Antibody variants against hemerythrin

The target is hemerythrin from Chromatiaceae: MSRLLTWRNEWCLGIGALDADHRALVEALIDISLRYCPQAAAPVAFPRGVPAPGTGAASGPRGLAEALTAFGDKARAHCRREEAFMRAIGYARRAEHEEQHIVLMAKFDTMVRECRARGILVFDDIGQEWVRDWLLGHIVGCDREFARVYFSLVGMESACG

The starting antibody Fv, numbered sequentially along each chain: VH: QVELVQSGAEVKKPGESLKISCKGSGYTFTRYPVGWVRQAPGKGLEWMGEIFSRFSIIEYSPSFQGQVTISADKSISTAYLQWSSLKASDTAMYYCARKRSPLKPFDYWGQGTLVTVSS VL: DIALTQPASVSGSPGQSITISCTGTSSDVGGLDSISWYQQHPGKAPKLMIYEVSKRFSGVSNRFSGSKSGNTASLTISGLQAEDEADYYCSSYGYGNLSHVFGGGTKLTVL

Computed backbone of the complex, before any changes:
Amino acid sequence: MSRLLTWRNEWCLGIGALDADHRALVEALIDISLRYCPQAAAPVAFPRGVPAPGTGAASGPRGLAEALTAFGDKARAHCRREEAFMRAIGYARRAEHEEQHIVLMAKFDTMVRECRARGILVFDDIGQEWVRDWLLGHIVGCDREFARVYFSLVGMESACG
Amino acid sequence: QVELVQSGAEVKKPGESLKISCKGSGYTFTRYPVGWVRQAPGKGLEWMGEIFSRFSIIEYSPSFQGQVTISADKSISTAYLQWSSLKASDTAMYYCARKRSPLKPFDYWGQGTLVTVSS
Amino acid sequence: DIALTQPASVSGSPGQSITISCTGTSSDVGGLDSISWYQQHPGKAPKLMIYEVSKRFSGVSNRFSGSKSGNTASLTISGLQAEDEADYYCSSYGYGNLSHVFGGGTKLTVL
Repeated sequence: MSRLLTWRNEWCLGIGALDADHRALVEALIDISLRYCPQAAAPVAFPRGVPAPGTGAASGPRGLAEALTAFGDKARAHCRREEAFMRAIGYARRAEHEEQHIVLMAKFDTMVRECRARGILVFDDIGQEWVRDWLLGHIVGCDREFARVYFSLVGMESACG
Repeated sequence: QVELVQSGAEVKKPGESLKISCKGSGYTFTRYPVGWVRQAPGKGLEWMGEIFSRFSIIEYSPSFQGQVTISADKSISTAYLQWSSLKASDTAMYYCARKRSPLKPFDYWGQGTLVTVSS
Repeated sequence: DIALTQPASVSGSPGQSITISCTGTSSDVGGLDSISWYQQHPGKAPKLMIYEVSKRFSGVSNRFSGSKSGNTASLTISGLQAEDEADYYCSSYGYGNLSHVFGGGTKLTVL
């Protein structure tokens, strides 16, 4: 069963650059999930000459941990862009939001460290759901309050509806 | 076949420490988070936190951060909830429950551990 | 902060249908597929009944159904029976702090 994450309009902040970052992160997570999932190991129809999936052959023994590290770097860069934007507009709760980013990234780094230490090569549906929920916890739970304040400051309604 | 079995009821005095347990069986313990839920006498359910042993990730409700310690021993498929110094207000039923992931509900519950803290 | 509001009690007679509401903020209910319902008989652990708004957990009677409209989730019990008398809790997941929130609970009395 596919556990693909699908973008939902409710997650849109209405701030174009940040929404683009969030969508890029969602797309990166989908790519990692498809590349390393157990279904890549399952018997399915394949083009002639393609090896059976389930070996991790496409990325080697440490492929998943490296892919997740790169995803974490992308998420960290997004967090810094958000913080810079919050600083530029004088967001009163910027320090609290920065602390949330520190905690968020620390949890992600712990998960990657465990994957690497245990030699985990398959990104199963439980791991995929954890990273999905980790990402959505930031987008839905943290960034919406910031967006509300931003649109109040500029005297506009969010374009997301 | 999935089963969560909790340690027995406890009667304690304020200031004492306590560690209660939740043993999972019939499934791969480390692949699923185990959460702790409190129910004070005559009151509703409160999520306290959870541990995902697979990634060594522990989450606490803001209301319970610093009040309890959640841990697990993977070798015996057991999660723990621990107080360093009990208060009378800790008197409650404590449930452990399993979930598939952070967004999923608690599908299997332990029988509960009644903790009574009184002079 | 996530808050889920339920009526303190509801009642019905055997054979009737009853509905229990669960109302939260738009970010808690309207944007999430994580709404679930638990039944708790006195002295017993809670039991998962409905998950993902409307899906029945394994072994749950089709007399139990769930729905959502706007910021309100609803549990409907049709063909009410004496054994349905229990406390019912809704629950949702709070993305912001990766935590679960339970409603205050609704006591169902079967007259």

All structures and binding effects described here are computed predictions, and none has been measured.

Q: The first step is light Asp33→Tyr, in CDR-L1, where the aspartate forms a salt bridge with target Arg8. This would impair recognition of the target. True?

A: Not true; predicted recognition stays about steady. The tyrosine finds no lasting contact, which suggests the bridge contributes little. The starting design remains the parent, the best so far, on which the next step builds.

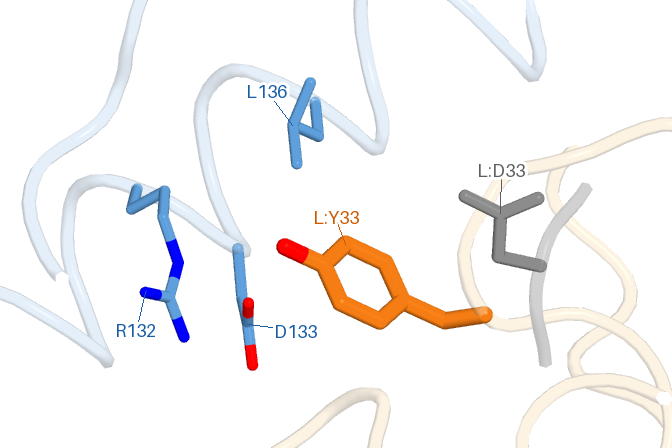
Light Asp33→Tyr, with the old side chain gray, the new one orange, and target Arg132, Asp133 and Leu136 blue. Throughout, dashed lines are the polar contacts of just the one model drawn; the text goes by what most predictions agree on, which may be fewer bonds.

Q: Heavy Arg54 in CDR-H2 makes a salt bridge with target Asp124 and a backbone hydrogen bond to target Arg118. Does Arg54→Ser make the antibody a weaker binder?

A: Yes, far weaker in the prediction, and the parent stays. The complex cannot be placed reliably, so its contacts are unknown, but a short, neutral serine presumably cannot replace the charge pairing.

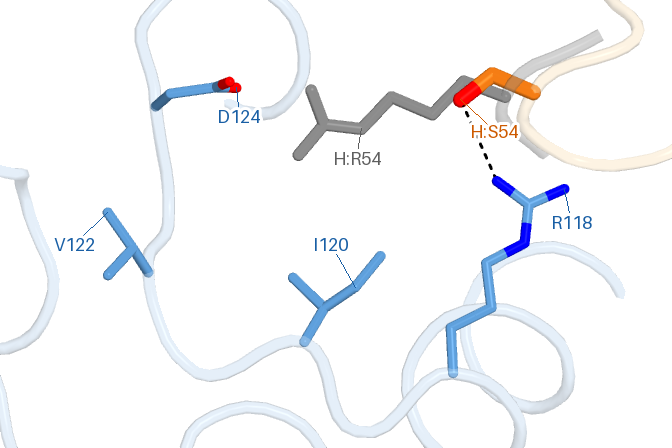
Heavy Arg54→Ser near target Arg118 and Asp124.

Q: Heavy Ile57 in CDR-H2 rests against target Thr110 and Trp130. Does Ile57→Glu improve, impair or maintain binding?

A: It likely impairs binding severely and is dropped. No dependable pose emerges. A plausible cause is the cost of burying a carboxylate against the tryptophan ring.

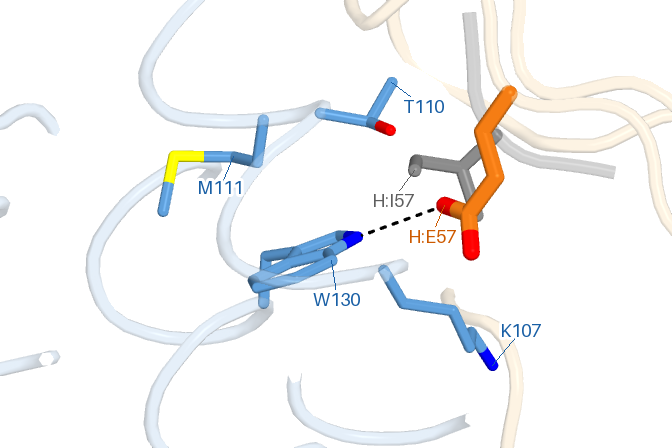
Heavy Ile57→Glu among target Lys107, Thr110, Met111 and Trp130.

Q: Heavy Arg31 in CDR-H1 lies against target Ile126. How does Arg31→His compare with the parent?

A: It probably outperforms the parent, and takes its place. Histidine keeps the Ile126 contact, while heavy Lys104 gains a salt bridge with target Asp133. A compact, mostly neutral ring may suit this hydrophobic neighbour better than a long, charged chain.

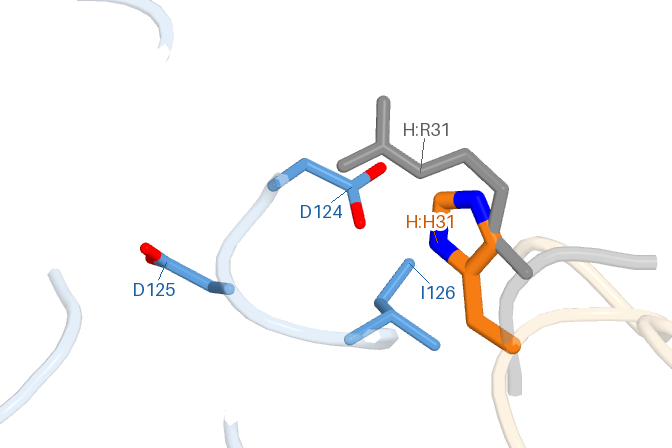
Heavy Arg31→His beside target Asp124, Asp125 and Ile126.

Q: Light Asn97 in CDR-L3 has no consistent contact with the target. What happens to binding with Asn97→Gly?

A: Predicted binding increases, and the replacement is carried forward. Glycine just grazes target Gly137, and heavy Arg54 shows its backbone hydrogen bond to target Arg118 again, with their positive charges close. Removing the side chain may let the loop settle more comfortably.

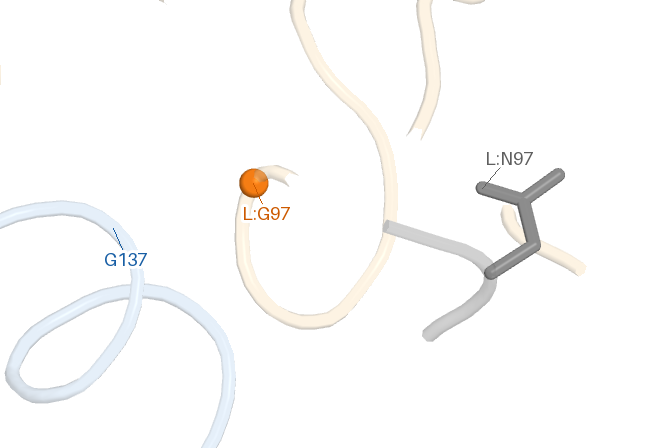
Light Asn97→Gly near target Gly137.

Q: Heavy Leu103 in CDR-H3 contacts target Asp133, Leu136 and Gly137, with a backbone hydrogen bond to Asp133. Leu103→Val would impair recognition. True?

A: True; modelled recognition is greatly impaired, so leucine stays. Valine keeps only the packing against Asp133. Elsewhere, heavy Arg54 stops packing against target Ile126, as does heavy Arg100 against target Glu129. The shorter, beta-branched side chain seems unable to fill the site.

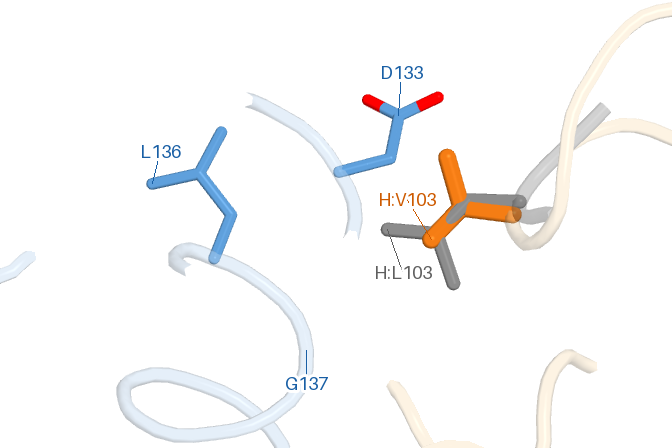
Heavy Leu103→Val with target Asp133, Leu136 and Gly137.

Q: Heavy Ser101 in CDR-H3 touches target Glu129 and hydrogen-bonds to target Asp133. Does Ser101→His weaken binding?

A: Yes, binding is predicted to be much weaker, and serine is retained. Histidine touches and hydrogen-bonds to Glu129, but Asp133 loses its bond to this position, its packing with heavy Pro102 and its backbone bond with heavy Leu103. The bulky ring probably displaces the loop.

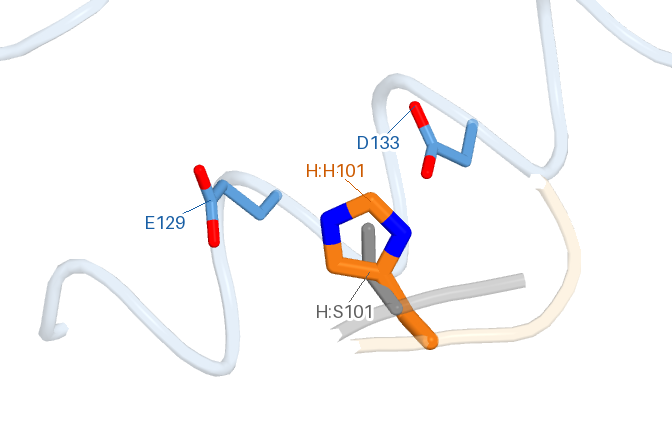
Heavy Ser101→His with target Glu129 and Asp133.

Q: Heavy Glu59 in CDR-H2 leans on target Lys107 and forms a salt bridge with it. Is Glu59→Arg likely to improve, impair or maintain binding?

A: It likely impairs binding sharply, leaving the parent in place. Arginine only brushes Lys107, and light Leu32 loses contact with target Val140. Reversing the charge presumably turns attraction into repulsion.

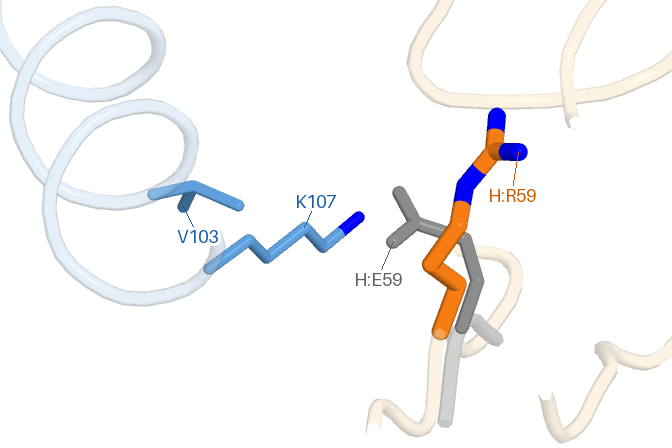
Heavy Glu59→Arg near target Val103 and Lys107.

Q: Heavy Phe52 in CDR-H2 sits on target Ile126 and Trp130, while heavy Arg100 in CDR-H3 touches target Glu129 and forms a salt bridge with it. How do Phe52→Met and Arg100→Lys together compare with the parent?

A: The pair probably underperforms the parent and is not kept. Methionine meets Ile126 and Trp130 only lightly, and lysine holds no stable contact despite its positive charge. Lost aromatic packing, the lost bridge or both could be responsible.

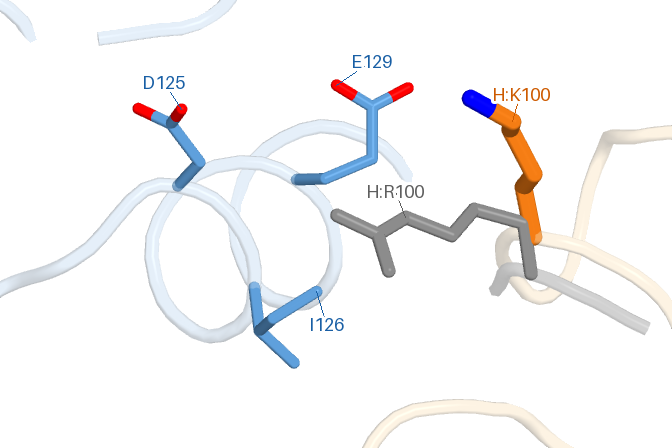
Heavy Arg100→Lys near target Asp125, Ile126 and Glu129.

Q: Light Tyr95 in CDR-L3 contacts target Glu96, Gln100 and Cys142 and hydrogen-bonds to target His97. What happens to binding with Tyr95→Leu?

A: Computed binding stays roughly put, and so does the parent. Leucine loses the hydrogen bond and only skims the other residues, while light Leu32 comes off target Val140. The tyrosine's contacts apparently add little.

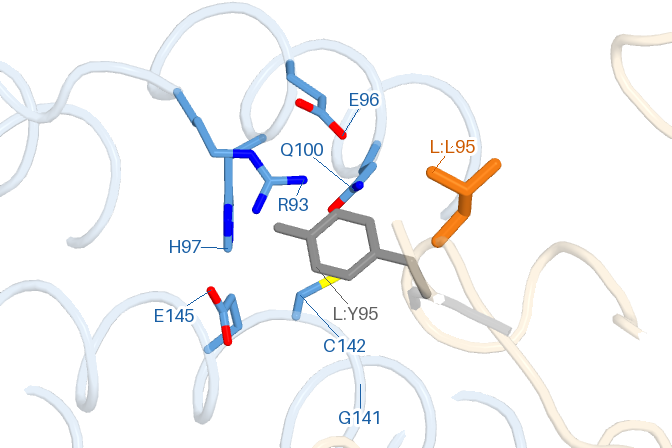
Light Tyr95→Leu among target Glu96, His97, Gln100 and Cys142.

Q: Heavy Arg100→Gly alters the residue paired with target Glu129, this time alone. It would impair recognition. True?

A: True; predicted recognition is impaired, and arginine stays. Glycine makes no lasting contact. Heavy Lys104 picks up a salt bridge with Glu129, but this seems not to make up for the arginine's combined packing and charge.

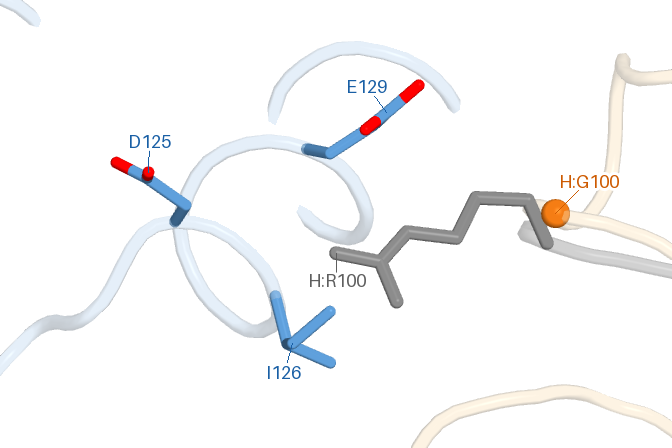
Heavy Arg100→Gly near target Asp125, Ile126 and Glu129.

Q: Light Tyr95→Phe removes the hydroxyl from the residue touching target Glu96, His97, Gln100 and Cys142. Does it make a weaker binder?

A: No, expected binding is about unchanged, and the parent stands. The ring still rests on Gln100 and Cys142, but the Glu96 contact and His97 bond go, as does light Leu32's contact with target Val140. The hydroxyl appears dispensable.

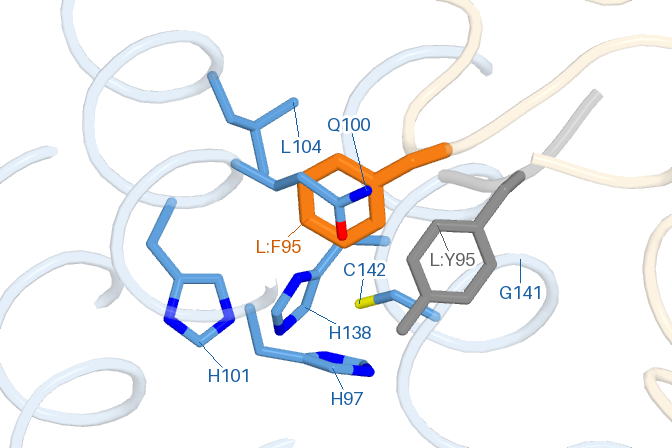
Light Tyr95→Phe with target His97, Gln100 and Cys142.

Q: Heavy Pro33 in CDR-H1 has no stable target contact, and light Tyr93 in CDR-L3 just reaches target Val140. Do heavy Pro33→Ile and light Tyr93→Pro together improve, impair or maintain binding?

A: They likely improve it, and both enter the parent. Neither new residue holds a target contact, though heavy Ser101 gains packing against target Asp133. Direct contacts do not explain the gain. Altered loop shape might, and neither replacement can be credited alone.

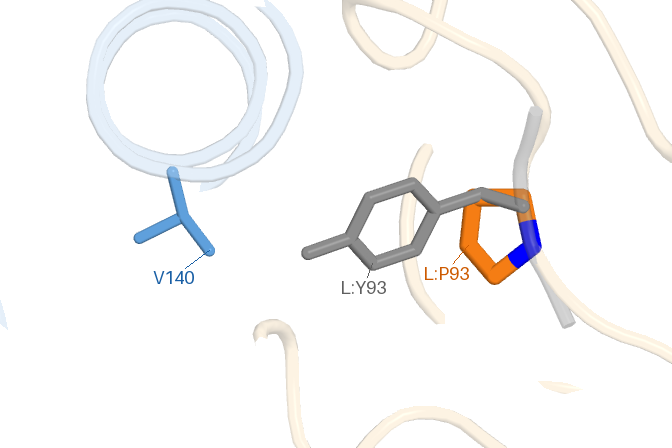
Light Tyr93→Pro near target Val140.

Q: In this parent, light Tyr95 only grazes target Gln100, Gly141 and Cys142. How does Tyr95→Phe compare here?

A: It probably matches the parent and is not adopted. Phenylalanine brushes the same residues plus target Arg93 and Glu145, and light Ser27 gains a hydrogen bond to target Arg148. Again the hydroxyl seems to matter little.

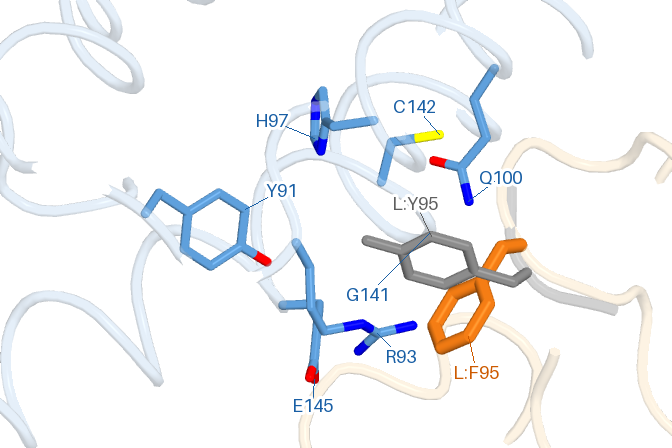
Light Tyr95→Phe among target Arg93, Gln100, Gly141, Cys142 and Glu145.

Q: Heavy Ile58 in CDR-H2 has a backbone hydrogen bond to target Lys107, and light Gly96 in CDR-L3 skims target Leu104, Gly137, His138, Gly141 and Cys142. What happens with heavy Ile58→Gly plus light Gly96→Lys?

A: Modelled binding stays about level, and neither is kept. The new glycine has no firm contact, and the lysine just reaches target Gln100. Light Gly31 loses its backbone bond to target Arg144, and light Leu98 leaves Gln100. The contacts do not explain why these losses cost so little.

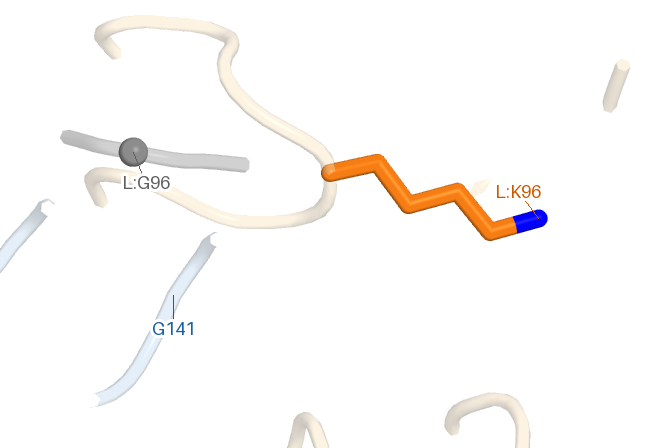
Light Gly96→Lys near target Gly141.

Q: Light Asp33 now lies near target Glu10, another negative charge. Asp33→Glu would impair recognition. True?

A: Not true; predicted recognition holds about steady, and the parent is unchanged. Like tyrosine earlier, glutamate finds no regular partner, suggesting a peripheral position.

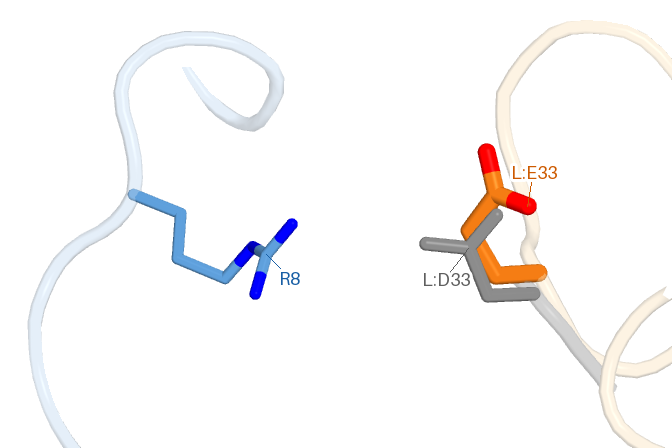
Light Asp33→Glu near target Arg8.

Q: Light Leu98 in CDR-L3 nestles against target Gln100, Val103 and Leu104. Does Leu98→Gly weaken binding?

A: No, computed binding is much the same, and the parent stays. Glycine gives up those contacts. Heavy Arg54 also loses its bond to target Arg118, and heavy Phe55 and Leu103 lose packing with target Trp130 and Gly137, respectively. The contacts leave this tolerance unexplained.

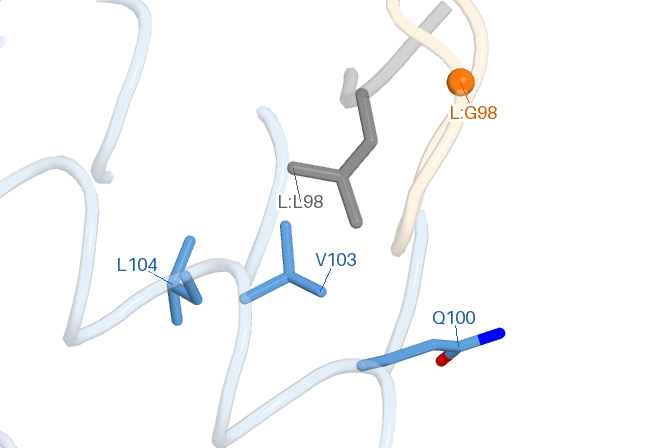
Light Leu98→Gly with target Gln100, Val103 and Leu104.

The best design carries heavy Arg31→His and Pro33→Ile with light Tyr93→Pro and Asn97→Gly. It is predicted to bind far better than the start, through a confidently modelled interface.

Its sequence: VH: QVELVQSGAEVKKPGESLKISCKGSGYTFTHYIVGWVRQAPGKGLEWMGEIFSRFSIIEYSPSFQGQVTISADKSISTAYLQWSSLKASDTAMYYCARKRSPLKPFDYWGQGTLVTVSS VL: DIALTQPASVSGSPGQSITISCTGTSSDVGGLDSISWYQQHPGKAPKLMIYEVSKRFSGVSNRFSGSKSGNTASLTISGLQAEDEADYYCSSPGYGGLSHVFGGGTKLTVL

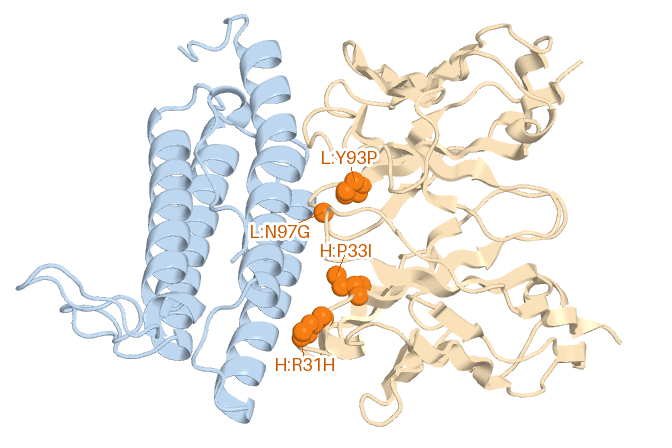
The final complex, with the target pale blue, the antibody pale orange, and side chains that differ from the start as orange spheres.

The predictions favor an interface carried by the heavy chain. In CDR-H2, they favor hydrophobic side chains at Ile57 and, judging mainly from contacts, Phe52 and Phe55, all around target Trp130. Alongside these, positive heavy Arg54 pairs with target Asp124, and negative heavy Glu59 with target Lys107. In CDR-H3, they favor Arg100 facing target Glu129, small, polar Ser101 at target Asp133, and Leu103 reaching target Leu136 and Gly137. They also prefer histidine at heavy 31, glycine at light 97, and heavy Ile33 together with light Pro93, while light 33, 95 and 98 tolerate the replacements tried. They argue against putting charge into the hydrophobic patch, removing or reversing the heavy chain's paired charges, adding bulk at heavy 101, and shortening heavy 103.